Fitting a minibinder to an IS200-like transposase domain

How can a small protein cover exposed hydrocarbon while also satisfying the charges and hydrogen-bonding groups beside it? That is the problem posed by this site on a transposase IS200-like domain-containing protein from the Parcubacteria group. Its helices present leucine, isoleucine and tyrosine among charged residues, and its neighboring strands present histidines and lysines. Every structure and every effect on binding described here is a computational prediction, not an experimental measurement.

The target, possibly one domain of the full protein: MRKYPLVTGSIYHLMSKSIAGYQIFNQPADYQYLIRALRYFSLRTQPSKFSYFLKRDPRVQKEGFEAAVQGLAEEEGSTVQVIAYCIMPTHVHVVTKQLDTDKISSFMNKTLNTYTRYFNIKHNRLGPLWAGRFKNVPVKTTEQLLHVVRYIHLNPTSAALTATPEKWPYSSYREYISPQTSDYPLTHTADLFEMTPEQHKTFTEDQQDYQRELAIIKHQILE

The 64-residue starting binder: QDLFDDFDFSGMTPLEFFKFLRDLRKNGFSLSDIKEAIRAFFKYNEEDEYEIFLFFGDDDFFDE

Predicted complex (target, then binder):
């Protein structure tokens, strides 16, 4: 049973961890597969199974995956608005707004299950990949939203994966600080923030050392 | 009953509180005791609940 019920029009921070803390994202193609799944399952209508769409859909063959999904979103709409994401080697964070009743659960479960199938086929493996159901936390204010977006964008630096958050290509951070370089942004934030890319960059990166300190303190409490 | 019922957490920032929790662990307090300290902290500082949640994330720490 979910700790917090999913409500239409509300914003949620969604999280899922791999079983036993295993690294399940090992190469760029793994991260890209999940990012593409996030984009695809946010659509109101999926014309086919995700793997078939990627490989065989005539729109993908003609103009590429990102352009094809953007076209479908313009024609059919979306049921989930993706606000931010960060894919870590062992877990994922996604911040979303639920646009239609009960669609976040379908969106997240389809995304995670699609990645499980990809991973298991690739590694000739069976069984679950994720430790239980995805977790959700409601985001109730604009201040909380800014804080959780900053938090997930800083995770790669707090985990010592990169020196700066822009060097991690598997989060939405680049879409926030360099929007002109994103031909097909996954995130949609225009209705949420009145900040320039430069203001987002400063707001986020000024907390980099602080969030690293907090991660150390957390380890000391839990150990 | 609660170890921290008489503690006054008024005016303690989240960072000060997290350091207090670390010091409790160093002095042998259990994770169950830490959960009680967090509940007591919220009686004085309800507005900080979301920051505490982000600090711990949605790990099993708060599951009972």
């Amino acid at each position: 049973m979910r700790k917090y019920p999913l409500v239409t029009g509300s914003i949620y921070h969604l999280m899922s961890k791999s079983i036993a803390g295993y690294q399940i994202f090992n190469q760029p193609a793994d991260y890209q597969y999940l990012i593409r799944a996030l984009r695809y399952f946010s659509l109101r209508t999926q014309p086919s199974k995700f793997s078939y769409f990627l490989k065989r859909d005539p729109r993908v063959q003609k103009e590429g995956f990102e352009a094809a999904v953007q076209g479908l979103a313009e024609e059919e709409g979306s049921t989930v608005q993706v606000i931010a994401y960060c894919i870590m080697p062992t877990h994922v964070h996604v911040v979303t707004k639920q646009l239609d009743t009960d669609k976040i659960s379908s969106f997240m479960n389809k995304t995670l299950n699609t990645y499980t199938r990809y991973f298991n086929i690739k590694h000739n493996r069976l069984g679950p990949l994720w430790a239980g159901r995805f977790k959700n936390v409601p985001v109730k204010t604009t201040e909380q939203l800014l804080h959780v977006v900053r938090y997930i964008h800083l995770n790669p630096t707090s985990a010592a994966l990169t020196a700066t958050p822009e060097k991690w290509p598997y989060s939405s951070y680049r879409e926030y600080i360099s929007p002109q370089t994103s031909d097909y942004p996954l995130t949609h934030t225009a209705d949420l923030f009145e900040m320039t890319p430069e203001q987002h960059k400063t707001f986020t990166e000024d907390q980099q050392d602080y969030q690293r300190e907090l991660a150390i303190i957390k380890h000391q409490i839990l150990e | 009953q609660d170890l921290f019922d008489d503690f006054d957490f008024s005016g303690m920032t989240p960072l000060e509180f997290f350091k207090f929790l670390r010091d409790l662990r160093k002095n042998g307090f259990s994770l169950s005791d830490i959960k009680e300290a967090i509940r007591a902290f919220f009686k004085y500082n309800e507005e900080d609940e979301y920051e505490i949640f982000l600090f711990f994330g949605d790990d099993d720490f708060f599951d009972e």

The binder's first helix lies against the target helix running from Tyr210 to Leu222, and its second helix touches the end of that stretch. Its third helix also reaches the target helix bearing Val148 and Tyr151, as well as the strands. Each round mutates the working design, the best binder so far, and is judged against it.

Round 1. What does R25I/Y50S do to the starting binder? Result: The modelled interface deteriorates sharply. Binder Arg25 originally packs against target Ile221 and hydrogen-bonds to its backbone, while binder Tyr50 covers target Gln144 and Val148. The variant cannot be placed reliably. Isoleucine has no side-chain donor and serine offers little surface, so either mutation could be responsible.

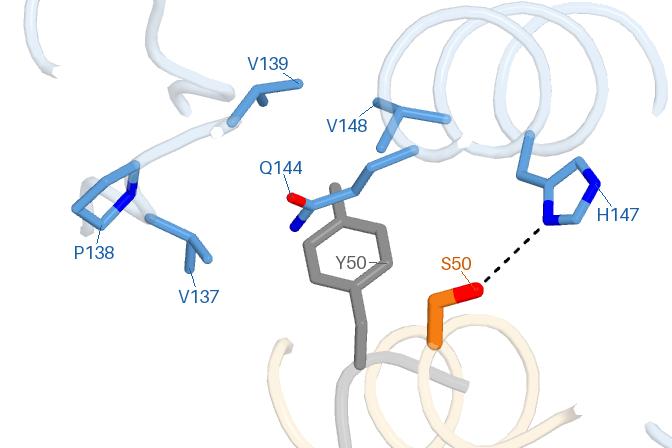
Y50S, with the old side chain in gray, the new one in orange and target residues, including Gln144, His147 and Val148, in blue. These views use one predicted model apiece and draw its polar contacts as dashes; the text follows the consensus of the predictions, so the two can differ.

Round 2. How does F18Y/E51N fare? Result: The pair is expected to reduce affinity. In the first helix, Tyr18 touches target Leu214 just as phenylalanine does. In the third, a marginal contact from position 51 moves from target Tyr210 to His147, and binder Leu54 loses His147. New hydrogen bonds from binder Phe55 and Asp58 to target Lys218 and Tyr151, respectively, evidently do not compensate.

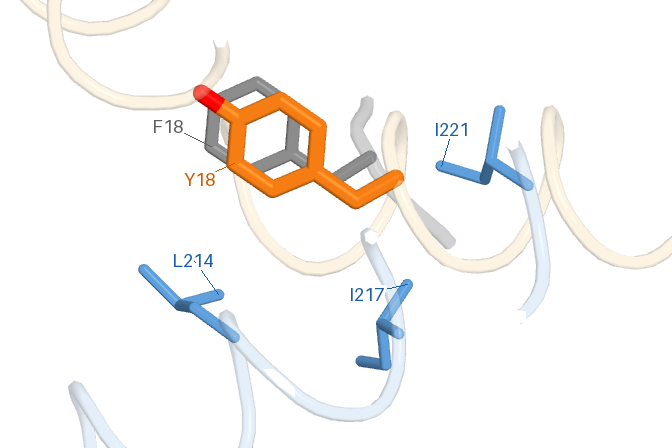
F18Y beside target Leu214, Ile217 and Ile221.

Round 3. What follows from L31S, in the second helix? Result: It is predicted to be harmful. Binder Leu31 rests against target Leu222, whereas serine makes no lasting contact. The binder's Phe55 backbone again gains a hydrogen bond to target Lys218, but the lost hydrophobic cover probably matters more.

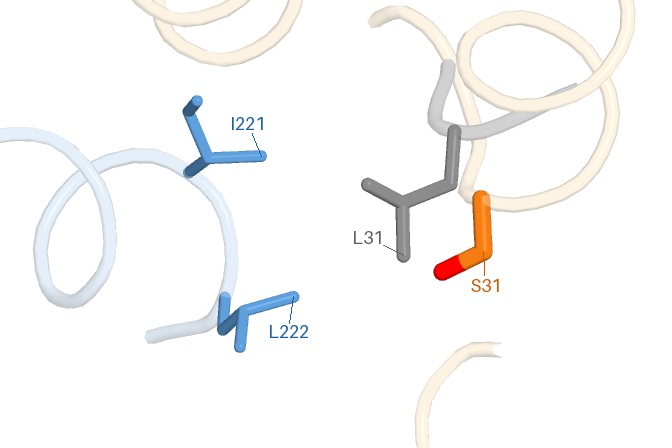
L31S near target Ile221 and Leu222.

Round 4. What happens with F55P/D58P in the third helix? Result: Predicted affinity falls steeply. Binder Phe55 spans target Leu214, Ile217, Lys218 and Ile221, but Pro55 meets only Tyr151. Pro58 gives up the aspartate's contact with target Met15. The binder shifts, and its Leu54 and Phe56 lose packing too. Proline lacks the amide hydrogen that a helix uses for bonding, so local distortion is a plausible cause.

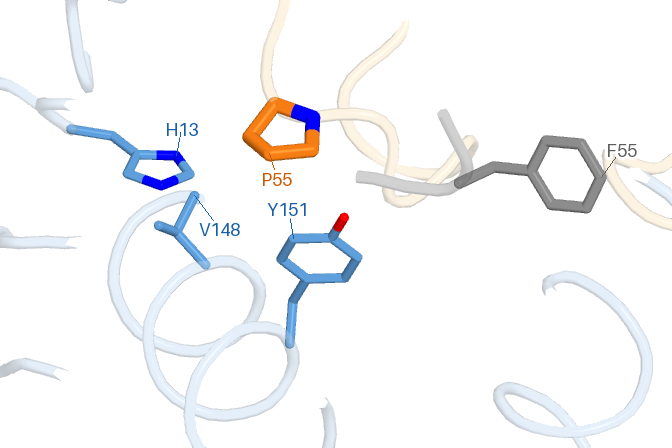
F55P near target His13, Val148 and Tyr151, with the old binder laid onto the new pose.

Round 5. What is the effect of lengthening an acid with D58E? Result: The mutation is predicted to be harmless, with no clear gain, so the working design keeps Asp58. Glutamate retains target Met15, adds hydrogen bonds to His91, His93, Tyr151 and Asn155, and forms a salt bridge with Lys218. The contacts alone do not explain the tie. Stripping water from these groups and immobilizing a longer side chain may cost as much as the bonds return.

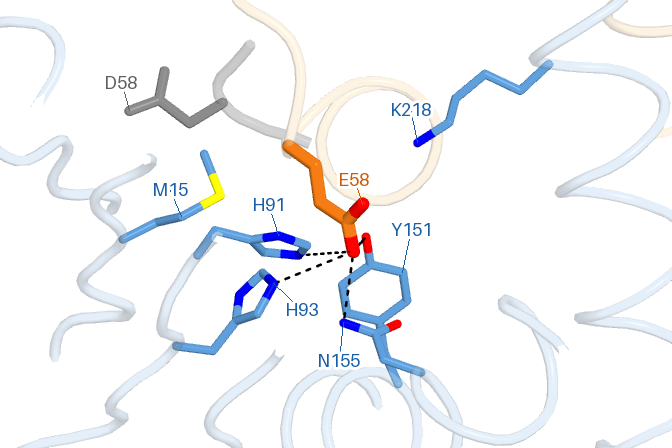
D58E among target Met15, His91, His93, Tyr151, Asn155 and Lys218, with the old binder laid onto the new pose.

Round 6. Where does L15V/Y50P lead? Result: The modelled interface becomes much poorer. Binder Val15 keeps target Tyr210 and adds Glu213, but Pro50 trades Gln144 and Val148 for His147. Binder Phe18 and Arg22 gain contacts, while Leu54 and Phe55 lose some and Lys19 loses its salt bridge to target Glu213. Proline may unsettle the third helix, although valine could share the blame.

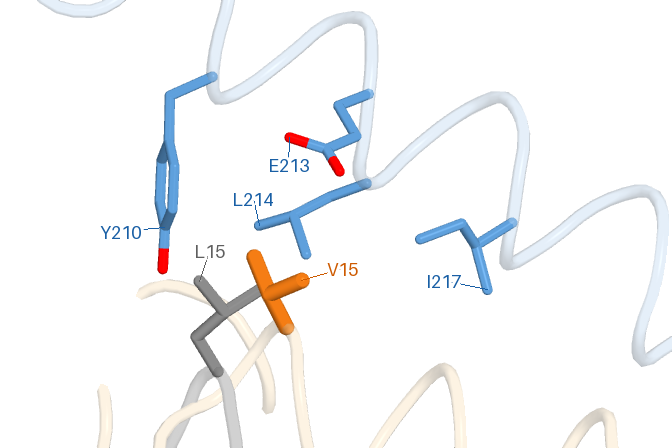
L15V beside target Tyr210, Glu213, Leu214 and Ile217.

Round 7. How does the binder respond to I34R/L54F? Result: A large loss of affinity is expected, and the model finds no dependable binding arrangement. Binder Ile34, in the second helix, only grazes target Ile221, while binder Leu54 nestles against target His147, Val148 and Tyr151. Arginine might disturb the binder's own packing, or the rigid phenyl ring might crowd the target.

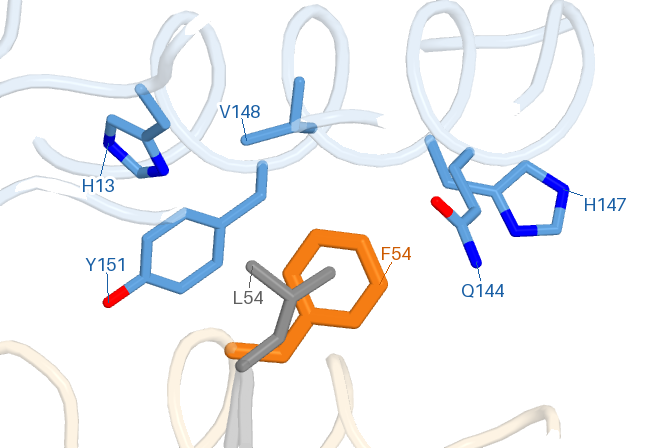
L54F near target His147, Val148 and Tyr151.

Round 8. What does F55I do? Result: It is expected to enhance affinity greatly, and it enters the working design. Binder Ile55 keeps target Leu214 and Lys218, releases Ile217 and Ile221, and hydrogen-bonds to Lys218 through its backbone. That bond also appears in rounds 2 and 3, so it is unlikely to be the whole explanation. The first helix adjusts as well: binder Leu15 moves from target Tyr210 to Glu213 and Leu214, Phe18 gains target Ile217, and Lys19 loses its salt bridge. A compact hydrophobic side chain that, unlike proline, preserves backbone bonding may let both helices seat better.

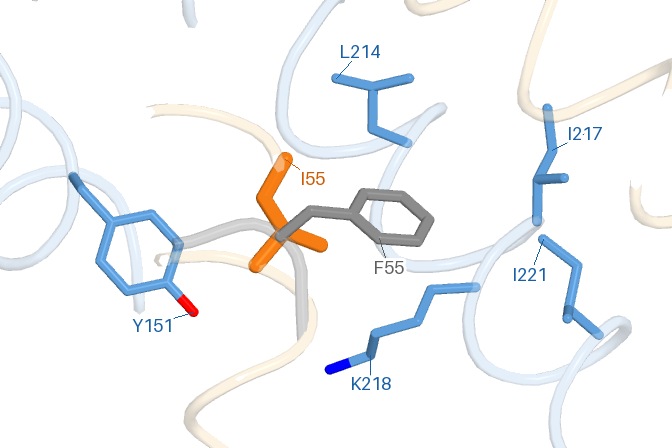
F55I among target Tyr151, Leu214, Ile217, Lys218 and Ile221.

Round 9. What comes of adding R25S/F61Y? Result: The combination is predicted to be very harmful. Binder Ser25 retains both the packing and the hydrogen bond with target Ile221, and Tyr61, in the terminal loop, still touches target Leu222. The losses lie elsewhere: binder Phe18, Leu31 and Tyr50 part from target Ile221, Leu222 and Val148, respectively. This suggests a general loosening, though the local contacts do not show why.

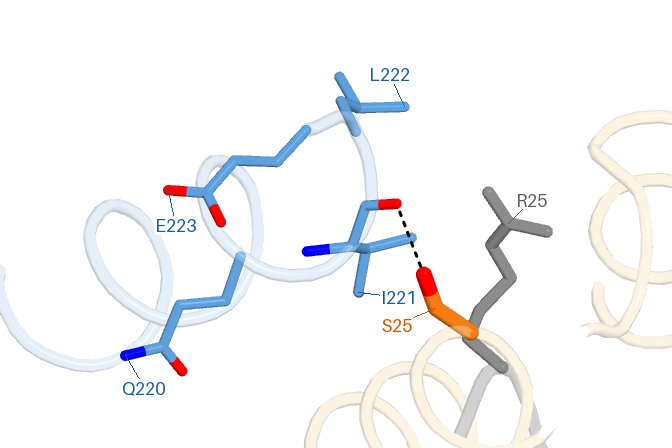
R25S beside target Gln220, Ile221, Leu222 and Glu223.

Round 10. How does L15F/E51D compare? Result: The modelled interface deteriorates substantially. Binder Phe15 keeps target Leu214 and exchanges Glu213 for Tyr210 and Ile217, while binder Lys19 loses Ile217. In the working design, Glu51 packs against and hydrogen-bonds to target Tyr210. The shorter Asp51 instead bonds to target His147 and pairs with Arg150. These new partners seem a poor trade, but the two mutations cannot be weighed separately.

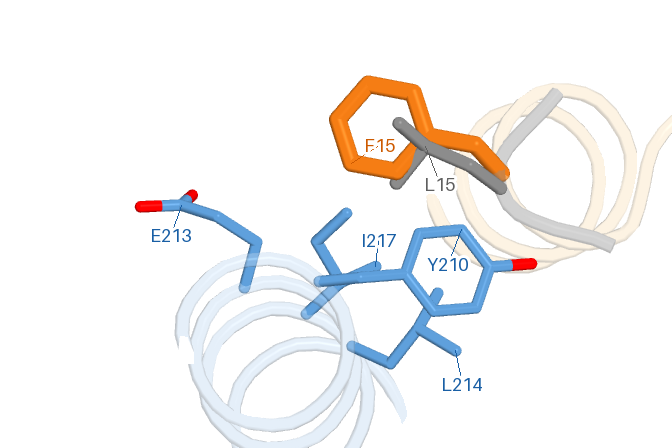
L15F among target Tyr210, Glu213, Leu214 and Ile217.

Round 11. What about L54V/D58E? Result: Affinity is expected to drop. Binder Glu58 extends beyond the aspartate's contact with target Tyr151 to Met15, His93, Asn155 and Lys218. Binder Val54 keeps target Tyr151 but loses Val148, and binder Ile55 loses target Leu214. Since D58E is neutral in round 5, the shorter valine is the likelier cause, although the background has since changed.

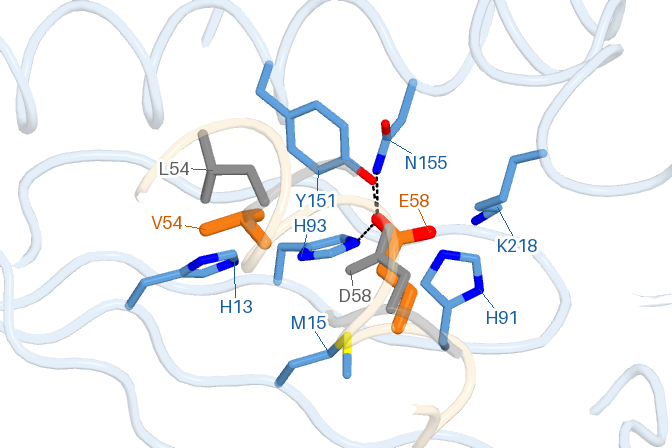
L54V/D58E near target Met15, His93, Tyr151, Asn155 and Lys218.

Round 12. What is the outcome of R25W/D59Y? Result: The pair is predicted to be severely harmful, leaving the binder's position uncertain. It replaces the arginine that bonds to the backbone of target Ile221, along with a third-helix aspartate that touches target Leu222 and forms a salt bridge with Lys218. Lost charge pairing and aromatic crowding are both possible explanations.

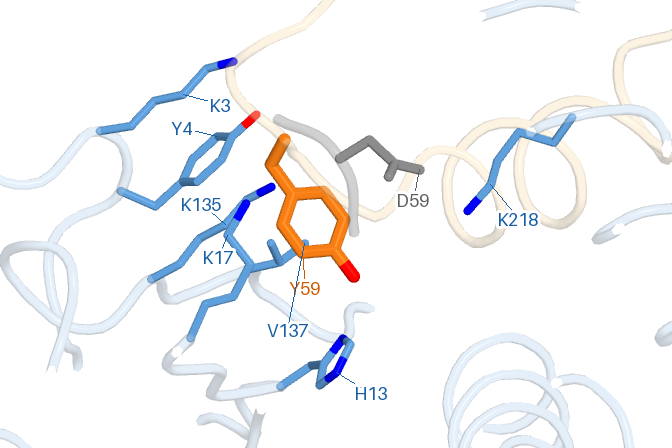
D59Y near target Lys17, Lys135 and Lys218, with the variant laid onto the earlier design's pose.

Round 13. What does L31Y/E51S bring? Result: Modelled affinity declines markedly. Binder Tyr31 keeps the packing against target Leu222 and adds a hydrogen bond to its backbone. Ser51, however, loses target Tyr210 and only brushes His147. Binder Leu15 picks up Tyr210, while Ile34 and Tyr50 lose target Ile221 and His147, respectively. As in round 10, shortening Glu51 accompanies a decline, but it is not tested alone.

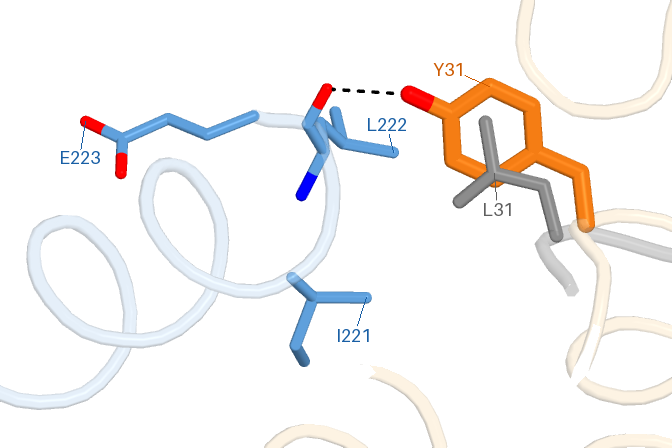
L31Y beside target Ile221, Leu222 and Glu223.

Round 14. How does P14V/G57M perform? Result: The modelled interface improves, and both mutations join F55I in the working design. In the first helix, Pro14 only skims target Tyr210 and Leu214, whereas Val14 packs against Leu214. In the third, Met57 keeps glycine's backbone hydrogen bond to target Lys135 and lays a side chain across His13, Lys135 and Val137. Binder Asp58 loses its packing against target Tyr151. Added nonpolar coverage probably explains the gain, though neither mutation can claim it alone.

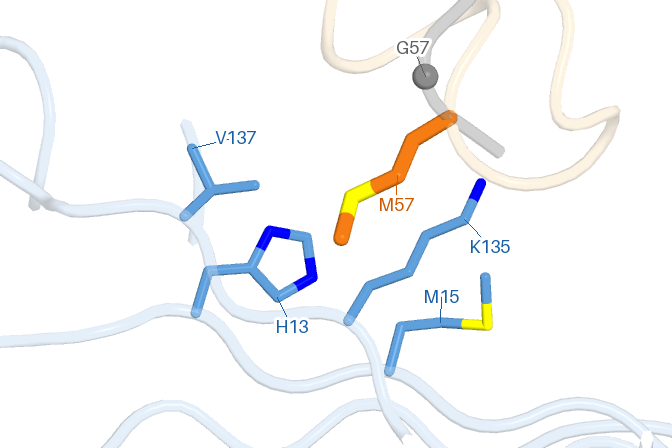
G57M against target His13, Met15, Lys135 and Val137.

Round 15. What happens with D58P/F61L? Result: This pair is expected to reduce affinity drastically, and no reliable complex emerges. Binder Asp58 in the working design hydrogen-bonds to target His91 and His93 and, through its backbone, to Lys17. Binder Phe61 covers target Leu222. Proline cannot supply the carboxylate's bonds, and leucine offers a smaller surface than phenylalanine.

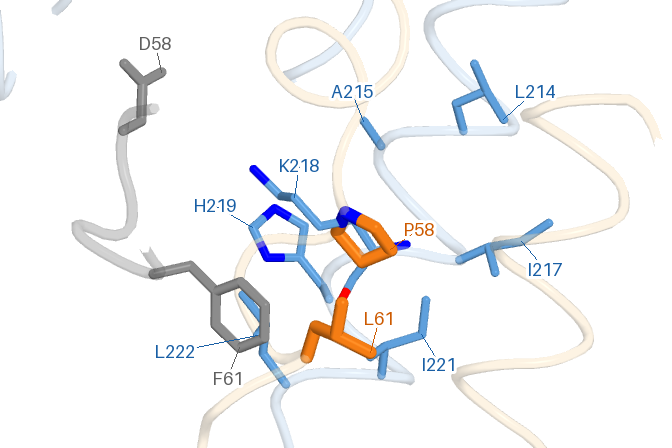
D58P/F61L near target Lys218, Ile221 and Leu222, with the variant laid onto the earlier design's pose.

Round 16. What does F18Y do by itself? Result: It is predicted to be strongly harmful. Binder Phe18 now touches target Leu214, Ile217 and Ile221. Tyrosine loses Ile221, although binder Ile55 gains target Tyr151. The hydroxyl probably sits badly in this nonpolar patch, which would also fit round 2.

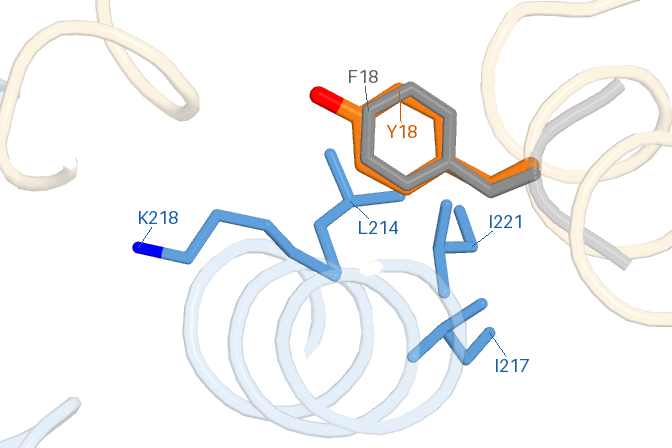
F18Y among target Leu214, Ile217, Lys218 and Ile221.

Round 17. And D58P by itself? Result: The modelled interface deteriorates badly, with no trustworthy placement of the binder. This mutation is therefore enough to produce the kind of decline seen in round 15. Because glutamate is tolerated here in round 5, the likely problem is loss of the acid facing target His91 and His93, proline's constraint on the backbone, or both.

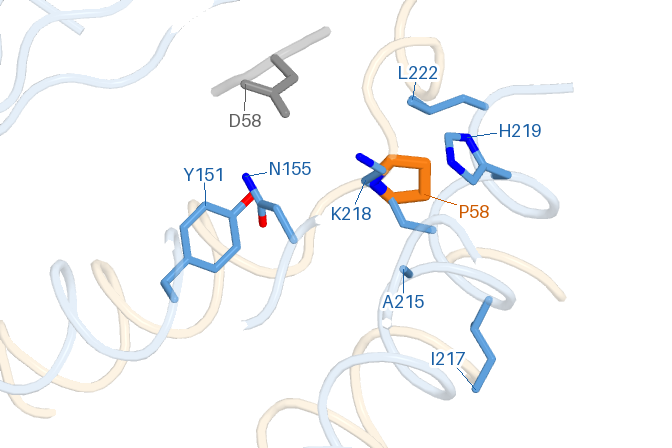
D58P near target Tyr151, Asn155 and Lys218, with the variant laid onto the earlier design's pose.

Round 18. What does removing a hydroxyl with Y50F do? Result: Predicted affinity is essentially unchanged, and the working design keeps tyrosine. Binder Phe50 loses target His147 but still covers Gln144 and Val148. The ring seems to matter more than the hydroxyl, consistent with the poor showing of the pairs containing serine or proline here.

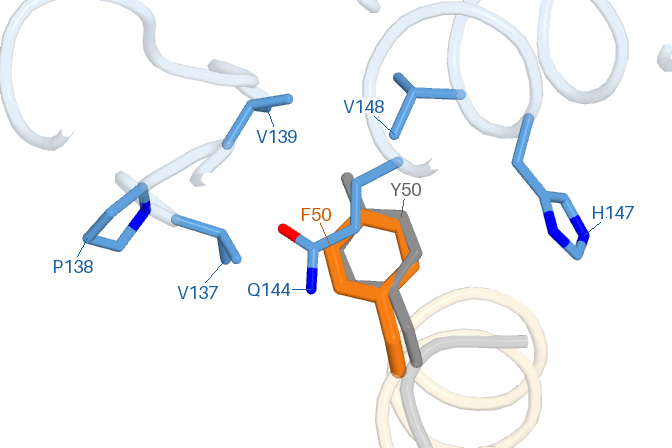
Y50F beside target Gln144, His147 and Val148.

The best design overall carries P14V/F55I/G57M. Its interface is modelled with confidence, and its predicted affinity is far above that of the starting binder.

Its sequence: QDLFDDFDFSGMTVLEFFKFLRDLRKNGFSLSDIKEAIRAFFKYNEEDEYEIFLIFMDDDFFDE

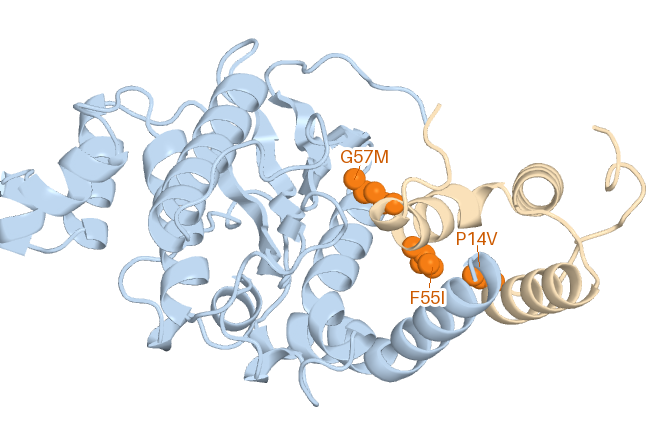
The whole final complex, with the target in pale blue, the binder in pale orange and the side chains that differ from the start as orange spheres.

For this target, the predictions favor well-fitted hydrophobic cover along the helix bearing Leu214, Ile217, Ile221 and Leu222. The clearest preferences in the binder are isoleucine over phenylalanine at 55, phenylalanine over tyrosine at 18, and leucine over serine at 31. Val14 and Met57 are favored as a pair, covering target Leu214 and the strands. Against target Val148, either tyrosine or phenylalanine serves at binder position 50, and leucine appears best among the residues tried at 54.

Around this nonpolar center, the predictions favor an acid at binder position 58, facing the target's histidines. They also support keeping binder Arg25 for the backbone of target Ile221, Glu51 for Tyr210 and Asp59 for Lys218, though that evidence comes only from paired mutations. They argue against proline at 58 and probably elsewhere in the third helix, and against trading hydrophobic packing for extra polar bonds.